User: The target is an acyl carrier protein from Acidobacteriota.

Target sequence: MEFSSAVEIGKIPELVQEFFQHVLYGEEPVFISDEATIWDVSMSTTEELIKRCSEYYGTTISLEDFNQPLWQLLRQLNNKRGGI

Starting nanobody, numbered sequentially along the chain: QVQLVETGGGLVQAGGSLRLSCATSGFLSSANDVGWYRQAPGKERELVASILRYGPIKYADSVKGRFTISRDNAKNTISLEMNSLKPDDTAVYYCNIRIRGEYIEENWGQGTQVTVSS

Structure prediction before any mutation:
């Protein structure tokens, strides 16, 4: 197969590193697939994630938003803080 | 609801070892995420180790190479083997199970005290 399961996440390494540093407090990714959600990379609680996202990105994220693929969540967080 | 009971804590000299155990009320399965957290007085609760159902085993940097998390689903048990203990490891340790359904359900034990003397 020409595409790997990490194509979309591989396009945004800076967003991944920023999120892990400021929301997951430095939990370093080992490998993240395009299908992975936040629940596949962190034991952080829902309340911790919502609070940390609000504090760092200045945006409200719902529980449903956390169920989407992580790469989509990260682009959403980036777009919302940029006024888009 | 899921019941979690931690055991194996206690007082130990620096350099010593402890093995923590977490018994669950029979809901530990391959679909669950598991972890160990700790909280020292005046500090935030921090993740020590985790096993995600499809993800890697993770450890906090401060415990890598010294602690080992394991699970035995058949016995509904989660363990934390702690070696080369340091005074900074002193904390209440909590096991945690996350159940993934329509909603994320997070279950915590009541904790076990680990005290490491110098």
């Amino acid at each position: 197969m020409e595409f790997s399961s990490a194509v979309e996440i591989g396009k945004i390494p800076e967003l991944v590193q920023e999120f892990f540093q400021h929301v997951l407090y430095g939990e370093e990714p080992v490998f993240i697939s395009d299908e992975a959600t936040i629940w596949d990379v962190s034991m952080s609680t829902t309340e911790e994630l919502i609070k940390r996202c609000s504090e760092y990105y200045g945006t409200t994220i719902s529980l449903e938003d956390f169920n989407q693929p992580l790469w989509q969540l990260l682009r959403q967080l980036n777009n919302k803080r940029g006024g888009i | 609801q899921v019941q979690l009971v931690e055991t194996g804590g206690g007082l130990v000299q620096a350099g010593g070892s402890l093995r923590l155990s977490c018994a669950t009320s029979g809901f530990l399965s391959s679909a669950n995420d598991v972890g160990w957290y700790r909280q020292a007085p005046g500090k935030e609760r921090e993740l020590v180790a985790s096993i995600l159902r499809y993800g890697p085993i993770k450890y906090a940097d401060s415990v890598k190479g010294r602690f080992t998390i394991s699970r035995d689903n058949a016995k509904n048990t989660i363990s934390l083997e702690m070696n080369s203990l340091k005074p900074d490891d002193t904390a209440v340790y909590y096991c945690n199970i996350r159940i993934r359904g329509e909603y994320i359900e997070e279950n915590w034990g009541q904790g076990t005290q680990v005290t490491v003397s110098s």

Advisor: Every structure and every effect on binding described here is computed, with no measurement behind it.

User: What does R100->K in the binder's CDR3 do in the first round?

Advisor: It is expected to reduce affinity. R100 lies against the target's W39, hydrogen bonds to its backbone and forms a salt bridge with the target's D40. With lysine, the binder has no reliable placement. The charge survives, so arginine's reach and flat, hydrogen-bonding tip may be what matters. The starting design remains the template, the best design so far, on which the next change is made.

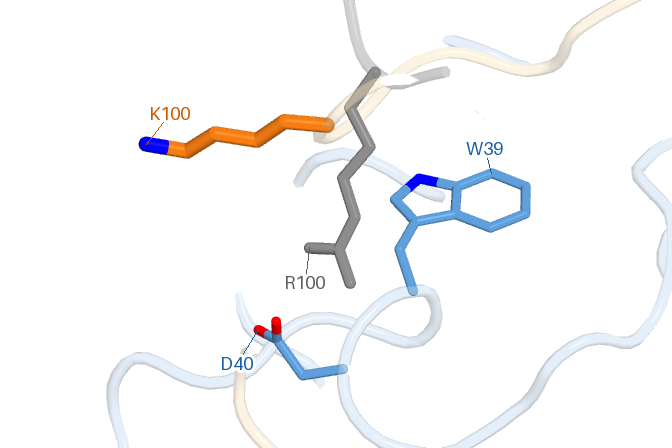
R100->K overlaid on the earlier pose near target W39 and D40, with the old side chain gray, the new one orange and target residues blue. Here and below, any dashes link polar atoms that lie close in one sampled model; some don't hold up in repeat predictions, and the text doesn't count them.

User: What about I104->P, further along CDR3?

Advisor: Predicted binding is improved. Proline rests against the target's W39, as isoleucine does, but the pose shifts. The binder's Y37 reaches target T45, and its L47 backbone hydrogen bonds to target E48. Meanwhile, binder R100 lets go of W39, and binder E106 no longer leans on T45. Proline's ring may stiffen the loop in a useful shape while still offering tryptophan a nonpolar surface. P104 joins the template.

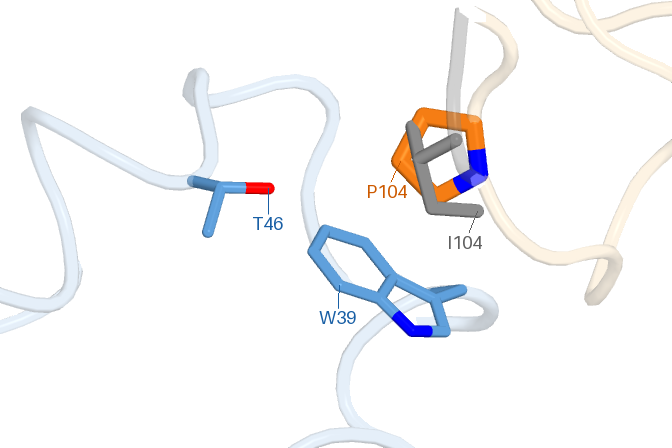
I104->P beside target W39 and T46.

User: How do D33->I in CDR1 and L52->F in CDR2 fare together?

Advisor: They come out far behind in the prediction. In the template, both residues touch the target's M43, and L52 also meets its V41 and S42. The variant cannot be placed with confidence. Greasier side chains might seem to suit methionine, but branching or bulk could crowd it, and either change may be responsible.

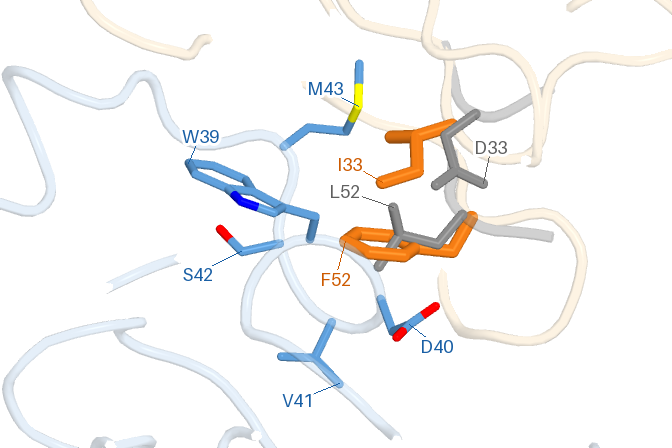
D33->I and L52->F overlaid on the earlier pose, with target W39, D40, V41, S42 and M43.

User: And Y59->L in CDR2?

Advisor: That is predicted to be highly damaging. Y59 makes no lasting contact with the target, yet with leucine the modelled complex becomes uncertain. The contacts do not explain this result.

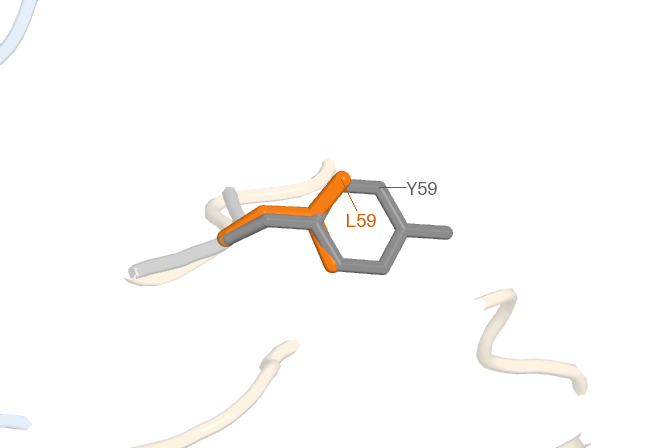
Y59->L overlaid on the earlier pose, with no target residue near enough to draw.

User: What happens with G101->L and Y103->F in CDR3?

Advisor: The variant is predicted to bind much worse, and no dependable pose emerges. G101 only grazes the target's T37, W39 and D40, while Y103 lies against its L63 and N67. Leucine may not fit where glycine allows a tight turn, though the loss of tyrosine's hydroxyl could also contribute.

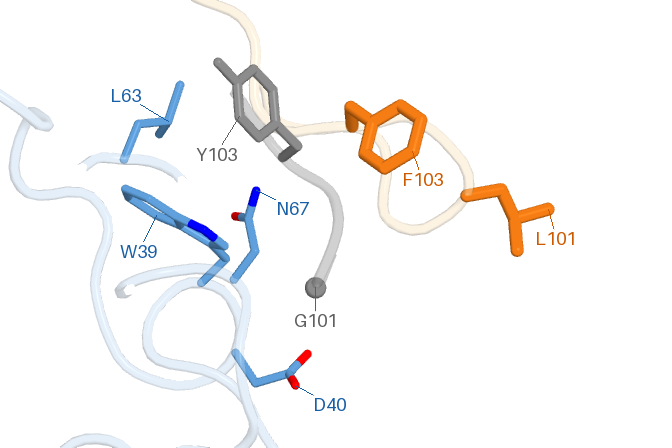
G101->L and Y103->F with target W39, D40, L63 and N67.

User: What does S50->Y do in CDR2?

Advisor: Predicted binding is reduced. The small serine sits directly against the target's M43, and tyrosine leaves the binding arrangement unresolved. Its ring probably takes up room that the methionine needs.

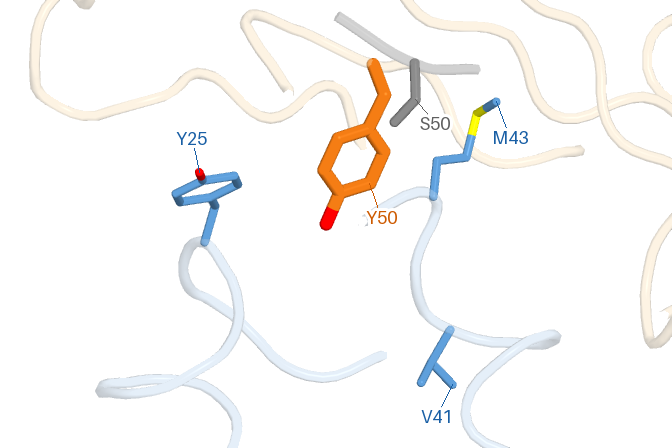
S50->Y with target Y25, V41 and M43.

User: How about D33->F with R98->L in CDR3?

Advisor: The pair is expected to reduce affinity sharply, and gives no trustworthy complex. D33 touches the target's M43, while R98 lies along its W39 and M43 and hydrogen bonds to its S42 backbone. Leucine's side chain cannot make that bond, and phenylalanine may crowd M43. This round cannot separate the effects.

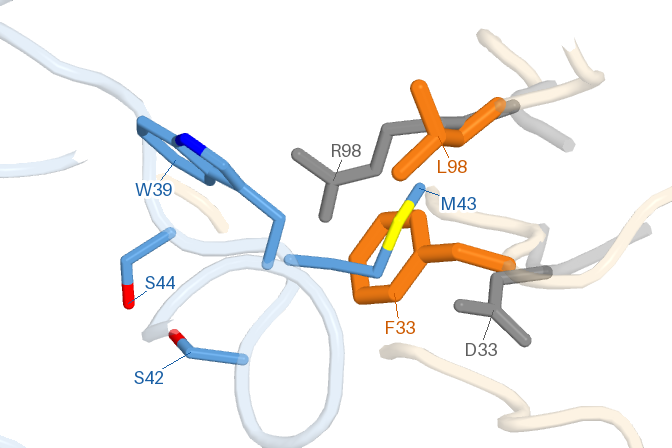
D33->F and R98->L overlaid on the earlier pose, with target W39, S42, M43 and S44.

User: And if R98->L is paired with P104->I?

Advisor: That comes out behind in the prediction. Neither new residue keeps a steady hold on the target, so their contacts with its W39, M43 and S42 disappear. The binder shifts, bringing its R53 to target D40 and its Y54 to target F31 and S33. It also loses the contacts from its Y37, L47 and S50 to target T45, E48 and M43. Since this undoes the earlier proline gain, R98->L cannot take all the blame.

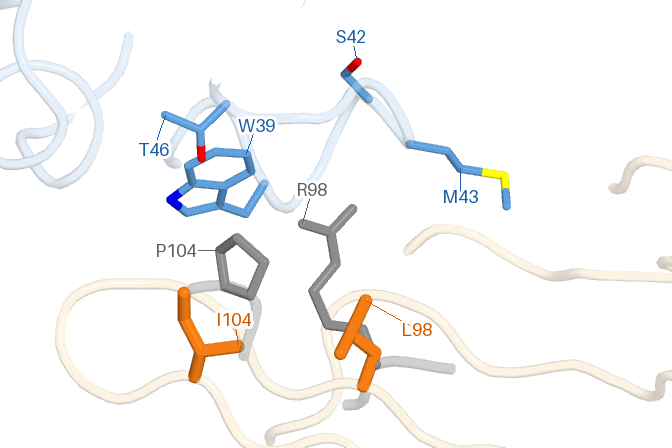
R98->L and P104->I with target W39, S42, M43 and T46.

User: What comes of D33->E and R100->M?

Advisor: Predicted binding is greatly reduced, with no clear placement for the binder. Glutamate lengthens a side chain already touching the target's M43. R100 only brushes the target's D40 in this template, but methionine removes a positive charge near that acid. Both changes make the binder more negative, which may suit this acidic target poorly.

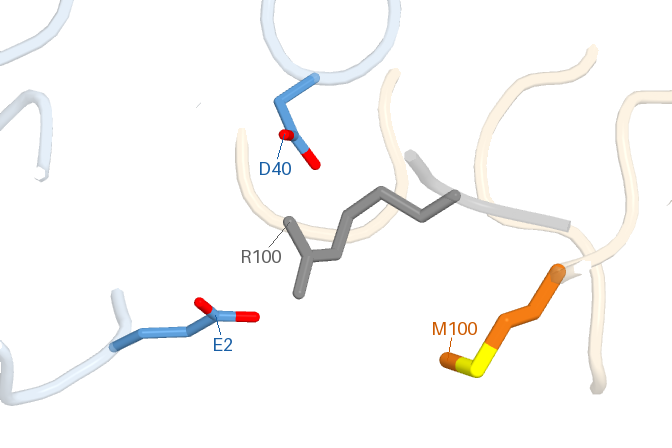
R100->M overlaid on the earlier pose, with target E2 and D40.

User: What about G35->T in CDR1, along with L52->E and Y103->Q?

Advisor: Together they are predicted to be severely damaging, leaving the pose in doubt. G35 is just within reach of the target's M43, L52 covers its V41 through M43, and Y103 meets its L63 and N67. Burying glutamate against valine and methionine would be costly, although added bulk at 35 or the lost ring at 103 could matter too.

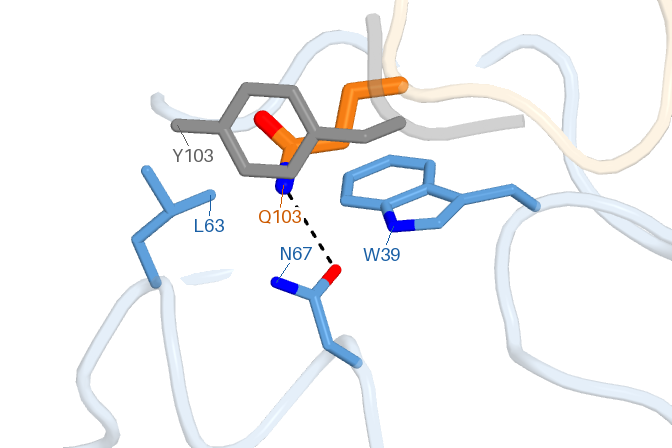
Y103->Q with target W39, L63 and N67.

User: How does D33->F do alongside G101->Y?

Advisor: This design is predicted to bind far worse and lacks a credible pose. Large rings replace an aspartate touching the target's M43 and a glycine skimming its T37, W39 and D40. Crowding at either site is plausible.

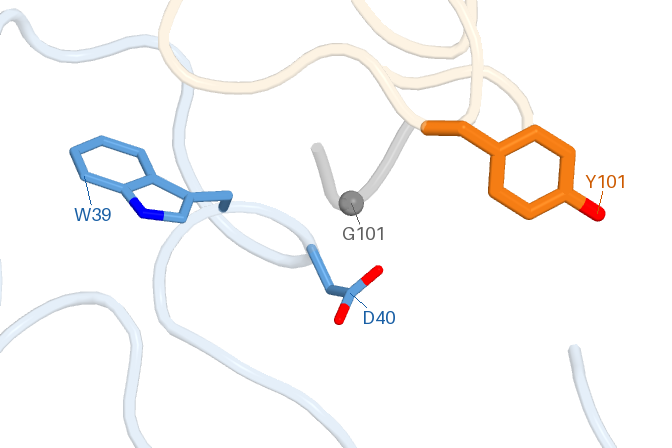
G101->Y overlaid on the earlier pose, with target W39 and D40.

User: What does P104->T do?

Advisor: It is expected to reduce affinity. Proline's contact with the target's W39 gives way to a threonine with no consistent partner, and the binder adopts a different pose. Since proline also outperforms isoleucine here, its constraint on the backbone may count for more than greasiness alone.

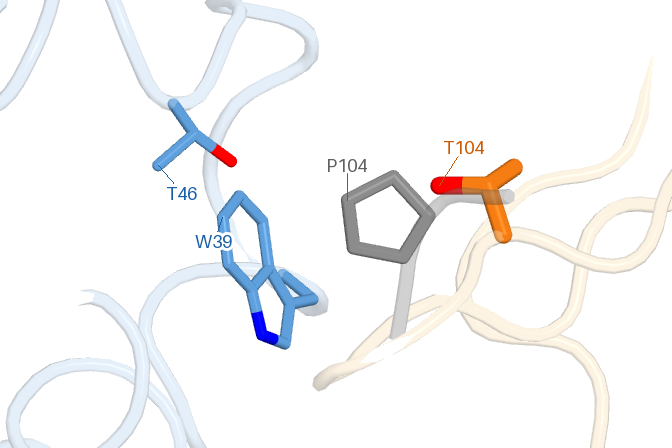
P104->T with target W39 and T46.

User: And R98->S, R100->K and G101->A in one round?

Advisor: They come out a long way behind in the prediction, with no settled binding geometry. Serine is probably too short to reproduce R98's contacts with the target's W39, S42 and M43. Lysine alters the charged group near the target's D40, and alanine restricts the neighboring backbone. Their separate costs are unknown.

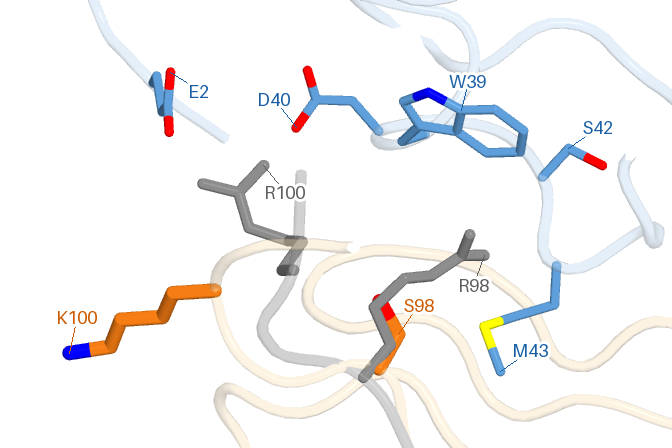
R98->S and R100->K overlaid on the earlier pose, with target E2, W39, D40, S42 and M43.

User: What about N96->L and Y103->L in CDR3?

Advisor: This pair is predicted to be advantageous. L96 presses against the target's M43, which asparagine only grazes. L103 keeps the contact with target L63 but drops N67. As the pose shifts, binder R98 gains a hydrogen bond to the target's S44 backbone, and binder R100 regains its contact and backbone bond with target W39. The links from binder Y37 to target T45 and binder L47 to target E48 are lost. Leucine plausibly suits these nonpolar partners, but neither change can be credited alone. Both enter the template.

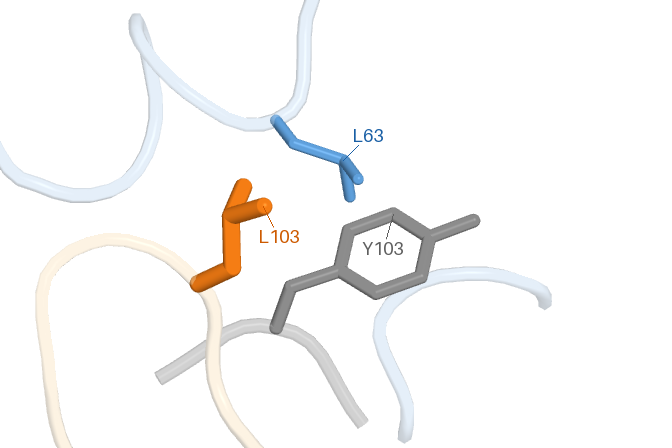
Y103->L beside target L63, with the old binder overlaid on the new pose.

User: What happens with P56->R, K58->E and Y59->L in CDR2?

Advisor: The combination is expected to enhance affinity. Where proline has no steady partner, R56 touches the target's F20 and hydrogen bonds to the backbone of its Y25, E27 and V41. Arginine's long, donor-rich side chain suits exposed backbone carbonyls. K58's bond to the target's V41 backbone is replaced by E58 lying against target Y25 and S42 and hydrogen bonding to S42 and the M43 backbone. L59 just brushes Y25.

The pose shifts again. Binder Y37 and L47 meet target T45 and S44, respectively, while binder E46 comes close to the like-charged target E48. Binder L96 loosens from target M43, and binder R98 loses target W39 and its bond to S44. The new CDR2 hydrogen bonds may outweigh these costs. All three changes join the template, including Y59->L, which fares badly alone in the earlier background.

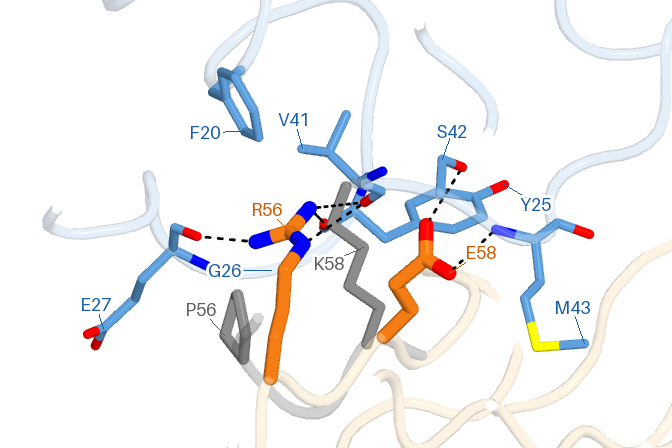
P56->R and K58->E with target F20, Y25, G26, E27, V41, S42 and M43, the old binder overlaid on the new pose.

User: How do V34->L in CDR1 and L59->Y fare?

Advisor: Predicted binding is much reduced. Before and after, position 34 scarcely touches the target's M43 and position 59 scarcely touches its Y25. The losses are elsewhere: binder R56 leaves target F20, and binder E58 loses its contact and hydrogen bond with target S42. One or both changes may disturb how CDR2 is presented.

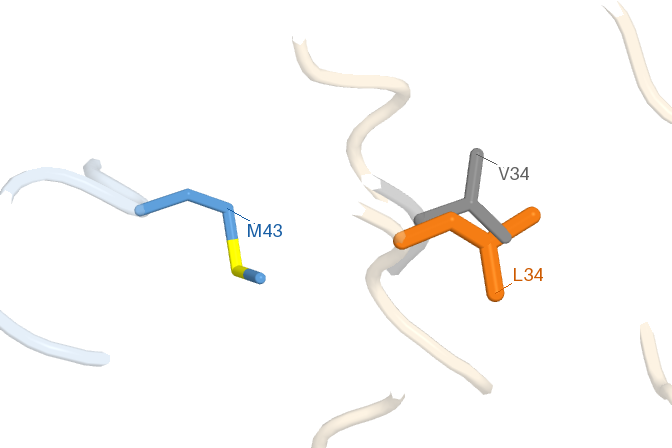
V34->L beside target M43.

User: What about the reversal L96->N?

Advisor: It comes out ahead in the prediction and is kept in the template. Both side chains only graze the target's M43 in this pose, so leucine apparently has little left to offer. Binder R98 recovers its contact with target W39, and binder R56 trades target F20 for P29. The benefit seems indirect, and shows how a residue's value can depend on the rest of the design.

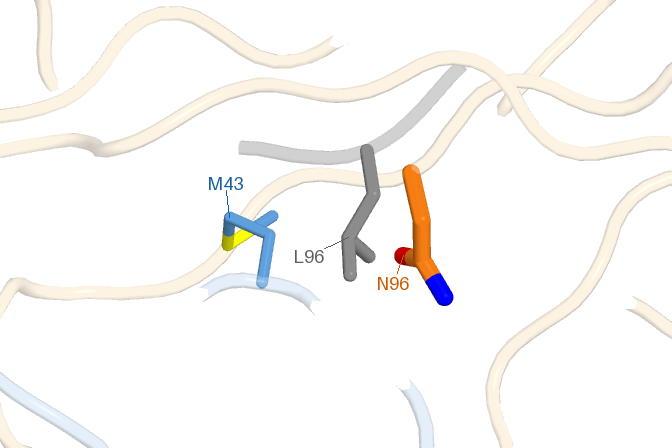
L96->N beside target M43.

User: What does S50->D do?

Advisor: It is predicted to be very damaging, and the binder's position becomes unreliable. Aspartate would put a charge against the target's nonpolar M43. Taken with the tyrosine result, this suggests that the site prefers something both small and neutral.

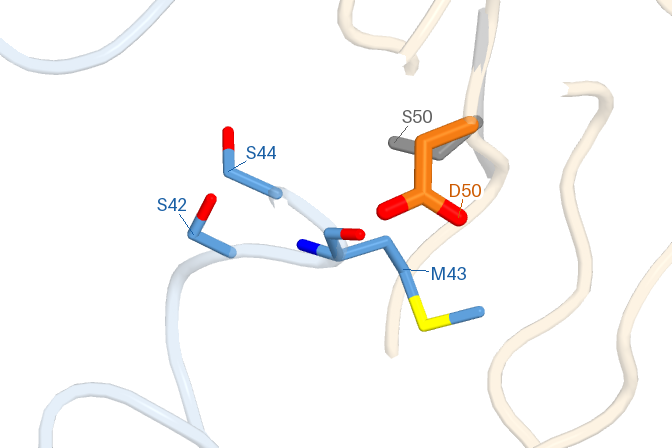
S50->D overlaid on the earlier pose, with target S42, M43 and S44.

User: And R100->S, L103->F and P104->D?

Advisor: That variant is predicted to bind far worse, with no convincing complex. In this template, L103 and P104 both rest against the target's W39, and R100 lightly touches its D40. Replacing the rigid proline with an acid while removing a nearby positive charge could be costly, and phenylalanine may fit poorly too.

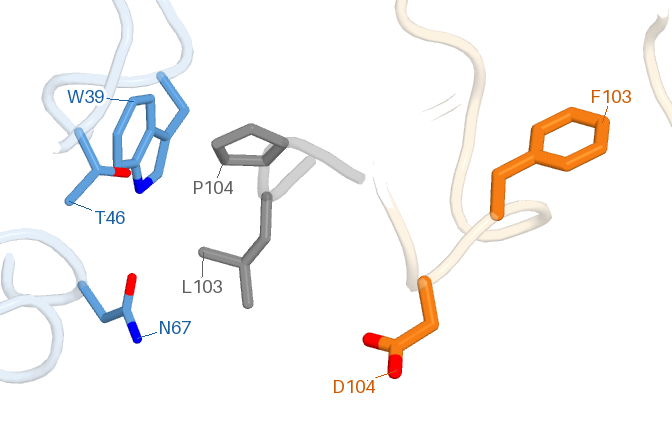
L103->F and P104->D overlaid on the earlier pose, with target W39, T46 and N67.

User: Which design is best overall?

Advisor: It is the template left after L96->N, carrying P56->R, K58->E, Y59->L, Y103->L and I104->P relative to the start. It is predicted to bind far better than the starting nanobody, and its modelled interface is confident.

Final sequence: QVQLVETGGGLVQAGGSLRLSCATSGFLSSANDVGWYRQAPGKERELVASILRYGRIELADSVKGRFTISRDNAKNTISLEMNSLKPDDTAVYYCNIRIRGELPEENWGQGTQVTVSS

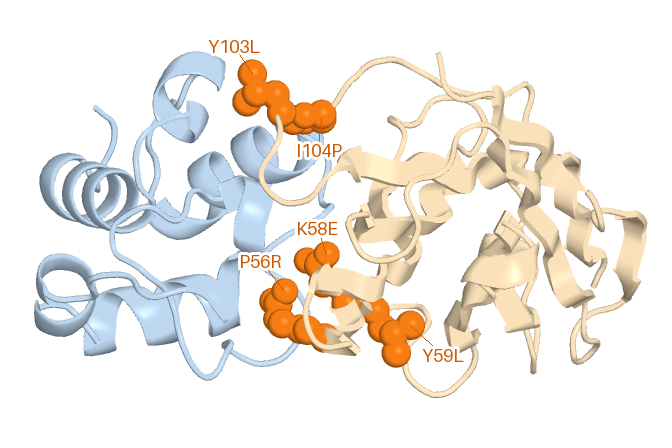
The final complex, with the target pale blue, the binder pale orange and the side chains that differ from the start as orange spheres.

User: What does this target want from a binder?

Advisor: The predictions favor a close fit around the target's M43. The binder's D33, L47, S50, L52 and R98 surround it, and Y37 hydrogen bonds to its backbone. Position 50 does best small and neutral, and leucine at 52 offers a moderately sized nonpolar surface.

The target's W39 is the other anchor, met by binder R98, L103 and P104. Proline has the clearest support at 104, where it beats isoleucine and threonine.

The favored polar side chains reach the target's backbone: binder R98 to W39 and S42, R56 to Y25, E27 and V41, and E58 to M43, with a further bond to S42. R56, E58 and L59 are supported as a set, beside framework A60 and D61, which lie against target Y25.

The predictions argue against bulk or negative charge at binder position 50, and against lysine at 100. Replacing D33, L52, R98 or G101 also looks risky, though those changes appear only in combinations. Extra greasiness near the target's M43 is no sure gain: the best predicted design keeps asparagine at 96.